# Reshaping a minibinder against a lactococcin 972 family bacteriocin

A tyrosine, with a ring to pack against and a hydroxyl for hydrogen bonding, sits on a strand of this target, a lactococcin 972 family bacteriocin from Bacillaceae. All structures and binding outcomes here were computed, not measured.

Target: MNKITKSKLFKIPATLALAAGILYVAPVTSHAAEGGWTEGEGSWISENPSQFSIMATKVAKKPQKHTASFNYKVHTTYVAKQVVAHTEWKDAYHYSRARFEGSFGRVEGDSKRVWGTGSTTAKSEYIDPVAVVAKTYWGN

Starting binder: DKFFRRFIEMMKILMEIMEQIKEAEKQGGGGDDKKKELEKLLRALMELMPKYIAQFYEEEIASLLAQ

The two are predicted to dock like this:
């Protein structure tokens, strides 16, 4: 199976389009950083962050902490699963997001972006976890 | 197909809960409520899995009789 195509997930065409869009907007904070965690694969960060690096500020370019954890509900015929994203990013306005993703772009239990400064927590809905994978996201 | 995928998912969750119990034990007194909740989940899962297996055998027998 073509898991080696992880480089395709970070391949330049999609990332370049996002980077070009960020540069076009020219605000110092618009989608300058993002990353996440994928069940079974681990953590990742965007390879092409905005050139609006805040190198001279006290705000870090990525969160100090981003974790994923699970909760469960046992039903009569299956076990429902919830993924919880938690992000700590001192003095940074940012979001956390938690959801499940399946084949062909299917999304289940999406928490949506939960915005805040310093600390955010996003909880997916409880869903039937068969044939989907948990994912968490952070960004600003 | 669906039976095996669900059984594998249940086994994975079982292992995840057991790992969380082990982590809660390391935290001592601060983790007692969490550990008790996890043990309750573990017992519920351990009761579900034999029932799920029995349902599979019942469906398999029914399929053979329908042939």
């Amino acid at each position: 199976m073509n898991k080696i195509t992880k480089s395709k997930l970070f391949k330049i065409p999609a990332t370049l389009a996002l980077a070009a869009g960020i540069l076009y907007v020219a605000p110092v904070t618009s989608h300058a950083a993002e990353g996440g965690w994928t069940e079974g694969e681990g953590s990742w960060i965007s390879e092409n962050p905005s050139q609006f690096s805040i190198m001279a500020t006290k705000v870090a370019k990525k969160p100090q902490k981003h974790t994923a954890s699970f909760n469960y509900k046992v039903h009569t015929t299956y076990v429902a699963k919830q993924v919880v994203a938690h992000t700590e990013w001192k003095d940074a306005y940012h979001y956390s997001r938690a959801r499940f993703e399946g084949s062909f772009g299917r999304v289940e239990g999406d928490s949506k972006r939960v915005w805040g400064t310093g600390s955010t927590t996003a909880k997916s809905e409880y869903i039937d976890p068969v044939a989907v994978v948990a994912k968490t996201y952070w960004g600003n | 197909d669906k039976f095996f995928r669900r059984f594998i998912e249940m086994m994975k969750i079982l292992m995840e809960i057991m790992e969380q119990i082990k982590e809660a034990e390391k935290q001592g007194g601060g983790g007692d409520d969490k550990k008790k909740e996890l043990e309750k989940l573990l017992r519920a899962l351990m009761e579900l899995m034999p029932k799920y297996i029995a349902q599979f055998y019942e469906e398999e027998i029914a399929s053979l009789l329908a042939q």

The 67-residue binder laid two helices across that tyrosine, target Y72, and the nearby strands and loops. Every swap below was in the binder, and each design was built on and compared with the best design so far.

## 1. R5->P + L41->N + I53->V

In helix 1, R5 grazed target V130 and A131. In helix 2, L41 packed against target Y72, while I53 had no lasting contact.

The interface was predicted to be more stable, and these swaps were kept. N41 rested on target V74, binder L38 met Y72, and binder K34 gained hydrogen bonds to target N71 and the F70 backbone. Asparagine may have let helix 2 settle closer, though no swap was tested alone.

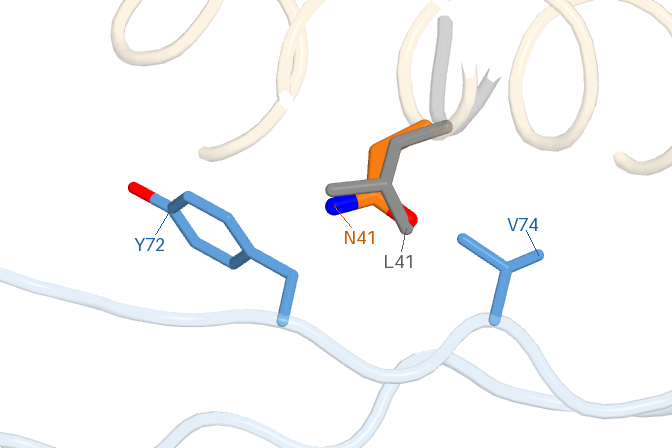
L41->N beside target Y72 and V74, with the old side chain gray, the new one orange and target residues blue. These views use one predicted model apiece and draw its polar contacts as dashes; a bond that most other predictions lack is treated as absent in the text.

## 2. E9->T + K34->R + K40->E

E9, in helix 1, lay against target loop residues P129 and V130. K34 made its new hydrogen bonds, and K40 had no steady partner.

Predicted affinity came out ahead, so all three swaps stayed. T9 and R34 preserved those contacts, although binder R6 left target Y78. Uncharged threonine may suit that nonpolar loop patch better than glutamate.

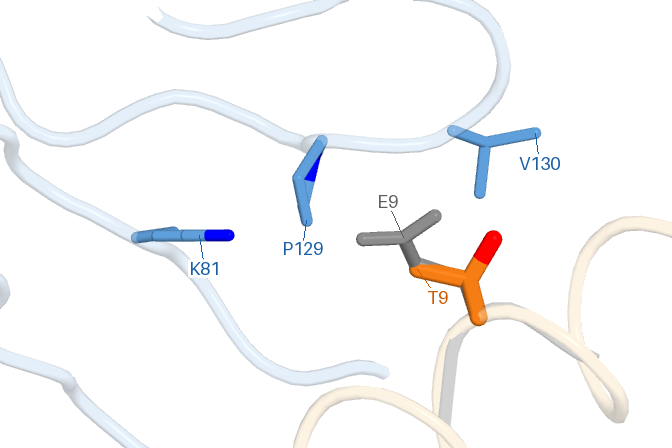
E9->T with target K81, P129 and V130.

## 3. R34->K + L45->K + L48->K

R34 bonded to target F70 and N71. Farther along helix 2, L45 brushed target V74 and V79, and L48 packed against V74, T77 and Y78.

The computed verdict was strongly unfavorable, and the binder could not be placed reliably. Lysine had served at 34 before, so the likelier cause was charge replacing leucines on a hydrophobic patch.

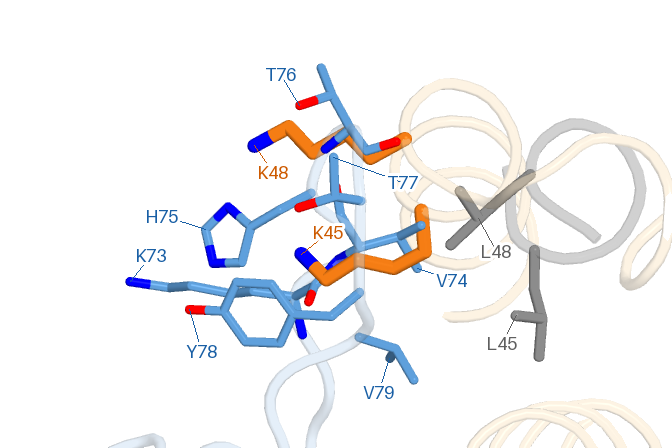
L48->K + L45->K, overlaid on the earlier pose, near target V74, T77, Y78 and V79.

## 4. G30->E + Y52->F + Y57->I

Of these helix 2 residues, only Y52 reached the target, grazing T77.

The modelled interface was more stable, making this the best design so far. None of the new residues held a target contact, so contacts do not explain the gain. Replacing flexible glycine may have steadied the helix.

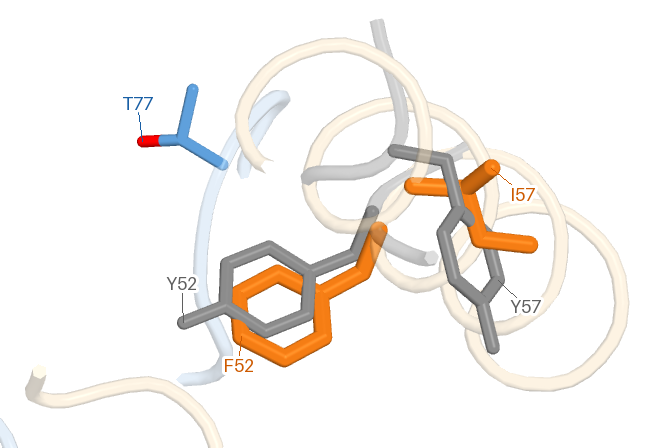
Y52->F + Y57->I with target T77.

## 5. E16->P + Q20->N + E37->S

In helix 1, E16 packed against target F70, hydrogen-bonded to Y72 and formed a salt bridge with K81. Q20 also bonded to Y72, while E37 brushed target N71.

Predicted affinity fell far behind, with no dependable binding position. Proline probably distorted the helix while removing a well-connected side chain, and asparagine may have been too short to replace Q20.

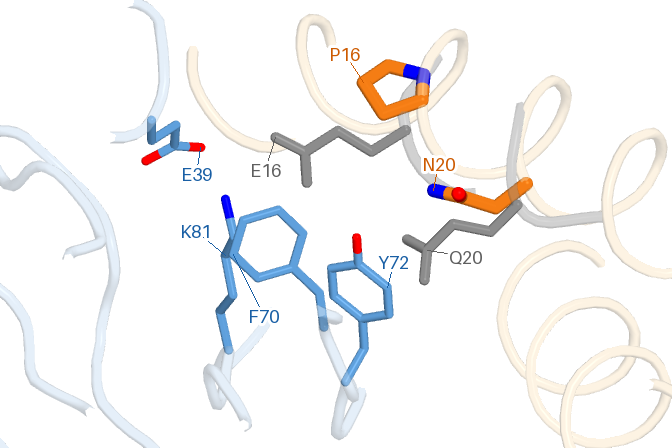
E16->P + Q20->N, overlaid on the earlier pose, with target E39, F70, Y72 and K81.

## 6. R6->Y + I17->L + N41->L

R6 paired with the charge of target D128 and lay against V130. I17 packed against target Y72, and N41 now only skimmed Y72 and V74.

The predicted verdict was strongly unfavorable. Y6 traded the salt bridge for a hydrogen bond, and both leucines met Y72. The binder shifted, parting its Q20 from Y72 and its L48 from V74, perhaps because the leucines fitted the ring differently.

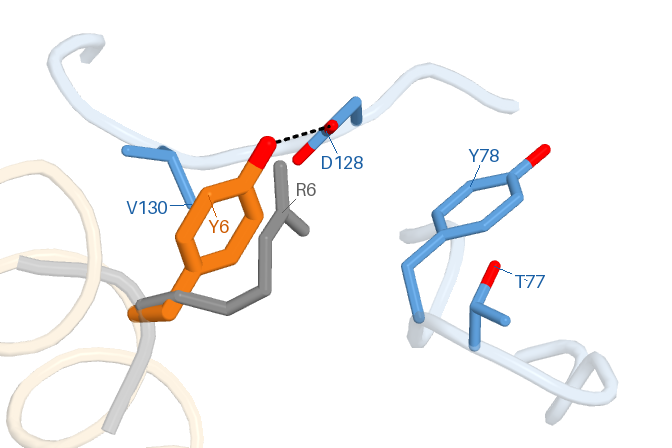
R6->Y with target T77, Y78, D128 and V130.

## 7. F7->Y + D33->P + N41->Q

F7 and D33 had no lasting target contacts, and N41 lightly touched target Y72 and V74.

The interface was predicted to be less stable. Q41 packed against Y72 and bonded to its backbone, while Y7 and P33 found no partners. The longer amide or the proline may have unsettled helix 2, outweighing the added bond.

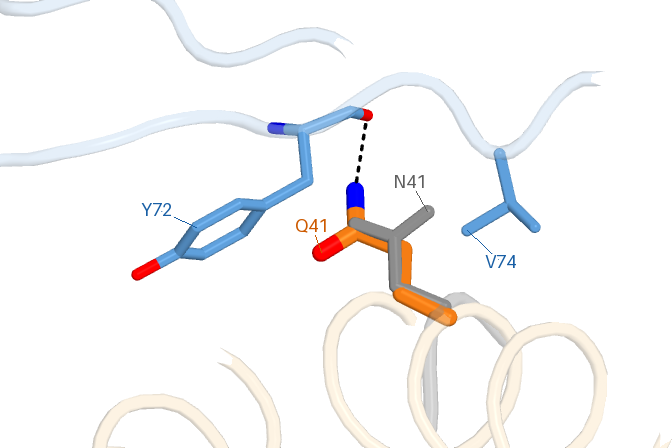
N41->Q beside target Y72 and V74.

## 8. T9->F + K12->N + L45->W

T9 rested on target P129 and V130, K12 formed a salt bridge with target E39, and L45 grazed target V74 and V79.

Computed affinity came out far behind. F9 kept only V130, N12 lost touch with the target, and W45 added no real packing. The missing salt bridge plausibly contributed.

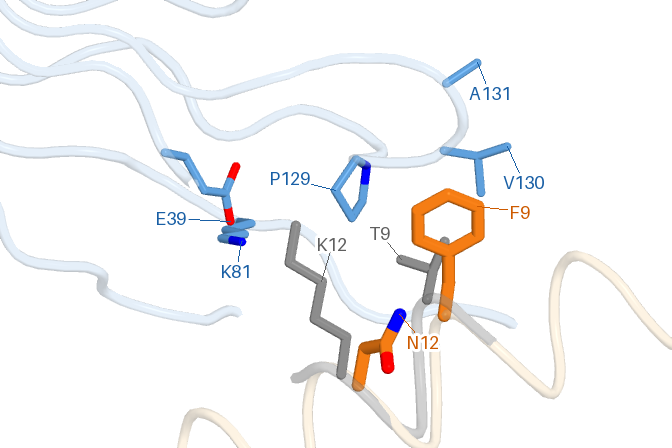
T9->F + K12->N with target E39, K81, P129 and V130.

## 9. I17->L + R34->F + N41->Y

I17 and N41 flanked target Y72, while R34 bonded to target N71 and the F70 backbone.

The modelled verdict was strongly unfavorable. F34, whose ring cannot donate such bonds, lost its contacts. L17 and Y41 met Y72, but the binder shifted and shed the same Q20 and L48 contacts as in design 6. Both designs combined L17 with a more hydrophobic residue at 41, suggesting a shared cause.

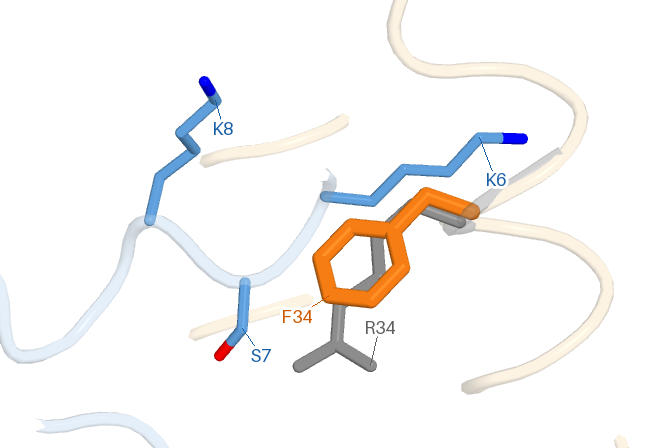
R34->F, with the old binder overlaid on the new pose, near target K6, S7 and K8.

## 10. R6->S + A44->L + L45->Q

R6 paired with target D128. A44 sat against target V74, and L45 brushed V74 and V79.

The predicted interface was much less stable. S6 lost the salt bridge. L44 met V74 and Q45 met V79, but binder L48 left V74 and T77, and binder E16 left target F70. The larger residue at 44 may have propped helix 2 away.

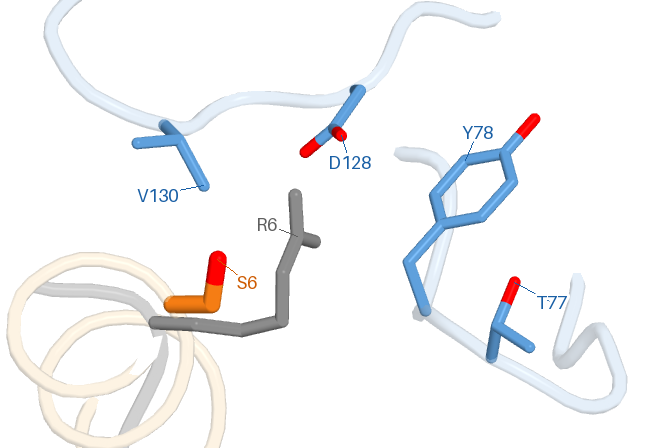
R6->S with target T77, Y78, D128 and V130.

## 11. E37->N + N41->H + L48->K

E37 grazed target N71, N41 skimmed Y72 and V74, and L48 covered V74, T77 and Y78.

Expected affinity dropped far behind. N37 and H41 both hydrogen-bonded to N71, but K48 retained only V74, and binder E16 left target F70. New polar bonds apparently could not repay the lost packing.

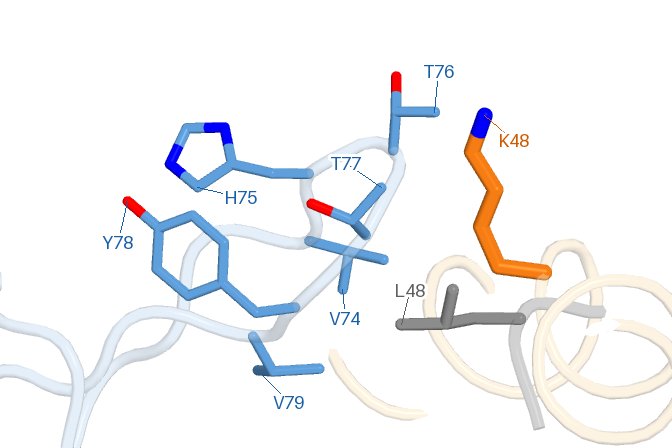
L48->K beside target V74, T77 and Y78.

## 12. Q20->M + L38->V + L45->K

Q20 hydrogen-bonded to target Y72, L38 brushed that residue, and L45 lay near target V74 and V79.

The computed verdict was strongly unfavorable, with the binder's placement uncertain. Methionine is a poor hydrogen-bonding substitute for glutamine, and K45, as in design 3, probably brought charge too near the valines.

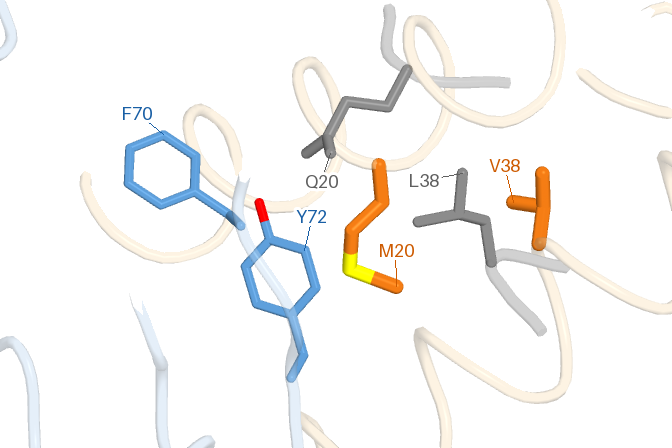
Q20->M + L38->V, overlaid on the earlier pose, with target F70 and Y72.

## 13. R6->Y + K12->R + L48->Q

R6 and K12 formed salt bridges with target D128 and E39, respectively. L48 packed against target V74, T77 and Y78.

The modelled interface was far less stable. Both bridges vanished, and R12 remained near the like charge of target K81. Q48 merely grazed target V74, H75 and T76, suggesting again that this spot favors a nonpolar side chain.

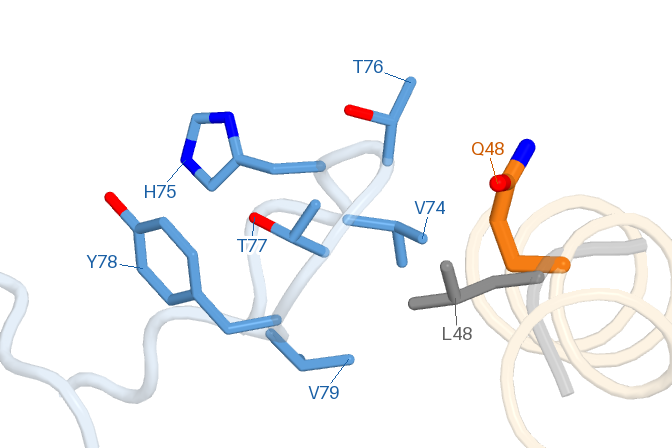
L48->Q with target residues V74 through V79.

## 14. M10->W + Q20->W + N41->V

M10 brushed target T77 and Y78, Q20 bonded to Y72, and N41 skimmed Y72 and V74.

Predicted affinity trailed by a wide margin. W10 met Y78, and V41 packed against Y72, V74 and V79, but W20 found no partner. Binder I13 lost V79 and binder L48 lost V74, so the new packing may have displaced the old.

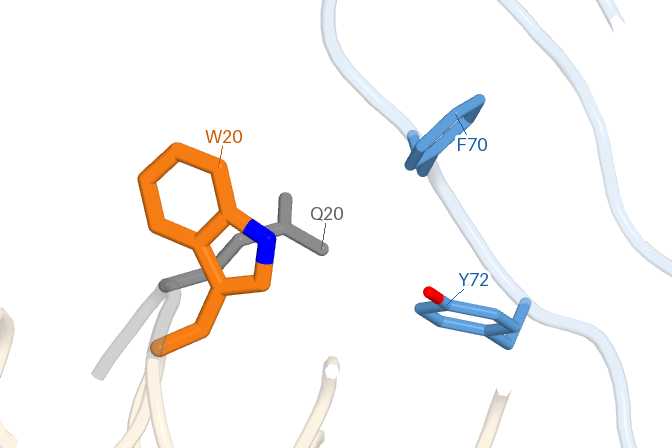
Q20->W near target F70 and Y72.

## 15. T9->N + K12->D + N41->L

T9 lay against target P129 and V130, K12 paired with E39, and N41 lightly touched Y72 and V74.

The predicted verdict was strongly unfavorable. N9 kept its contacts and L41 met Y72, but D12 had no partner, plausibly repelled by E39. Binder L48 also left target T77 and Y78, and binder E16 left F70.

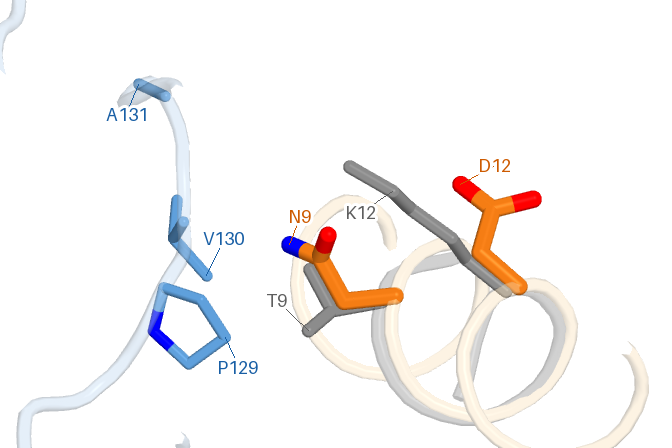
T9->N + K12->D, with the old binder overlaid on the new pose, near target P129, V130 and A131.

## 16. T9->V + K12->L + E16->R

T9 rested on target P129 and V130. K12 and E16 faced opposite charges on target E39 and K81, respectively.

The computed interface was much less stable. V9 preserved its packing, but L12 lost contact and R16 kept only target F70. Losing both salt bridges and the bond from position 16 to Y72 probably explains the drop.

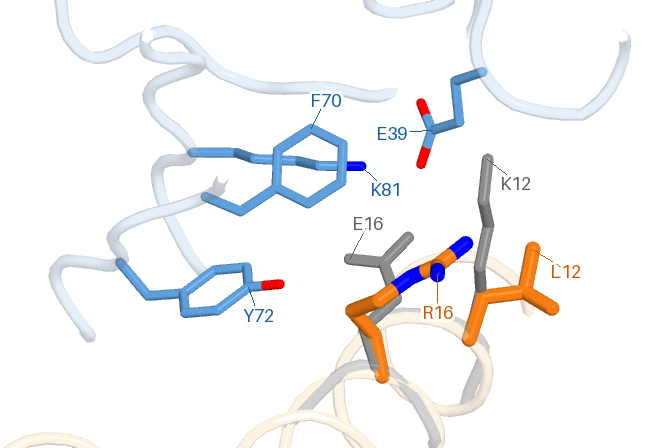
E16->R + K12->L with target E39, F70, Y72 and K81.

## What this target wants

Design 4, carrying the swaps from designs 1 and 2, was the best overall. It was predicted to bind far better than the start, with a confidently modelled interface.

Final binder: DKFFPRFITMMKILMEIMEQIKEAEKQGGEGDDRKKELEENLRALMELMPKFVAQFIEEEIASLLAQ

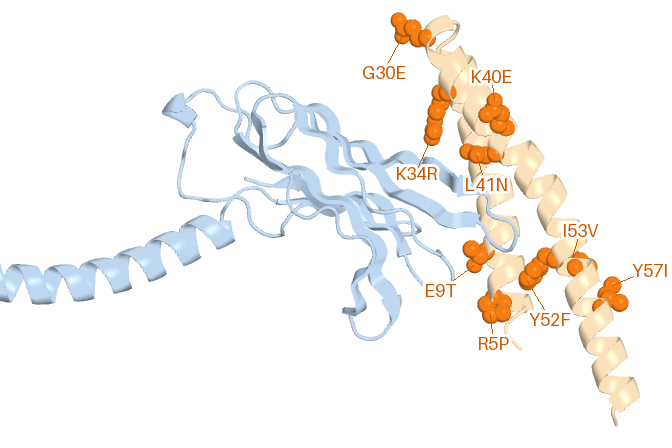
The final complex, with the target pale blue, the binder pale orange and side chains changed from the start as orange spheres.

Because swaps came in groups, preferences at single positions are inferences. On helix 1, the predictions favor matched charges: R6 for target D128, K12 for E39 and E16 for K81. They favor small, uncharged T9 against target P129 and V130, and hydrophobic I13 and I17 against Y72, with E16 and Q20 supplying hydrogen bonds to that tyrosine.

On helix 2, they favor a long hydrogen-bond donor such as R34 for target F70 and N71, compact polar N41, and small A44 against V74. Leucine is preferred at 45 and at 48, where it covers target V74, T77 and Y78.

The predictions argue against proline at 16, polar or charged replacements for those leucines, broken salt bridges, and bulkier or more hydrophobic residues at 41. Added contacts repeatedly came with weaker predicted binding when established ones were lost.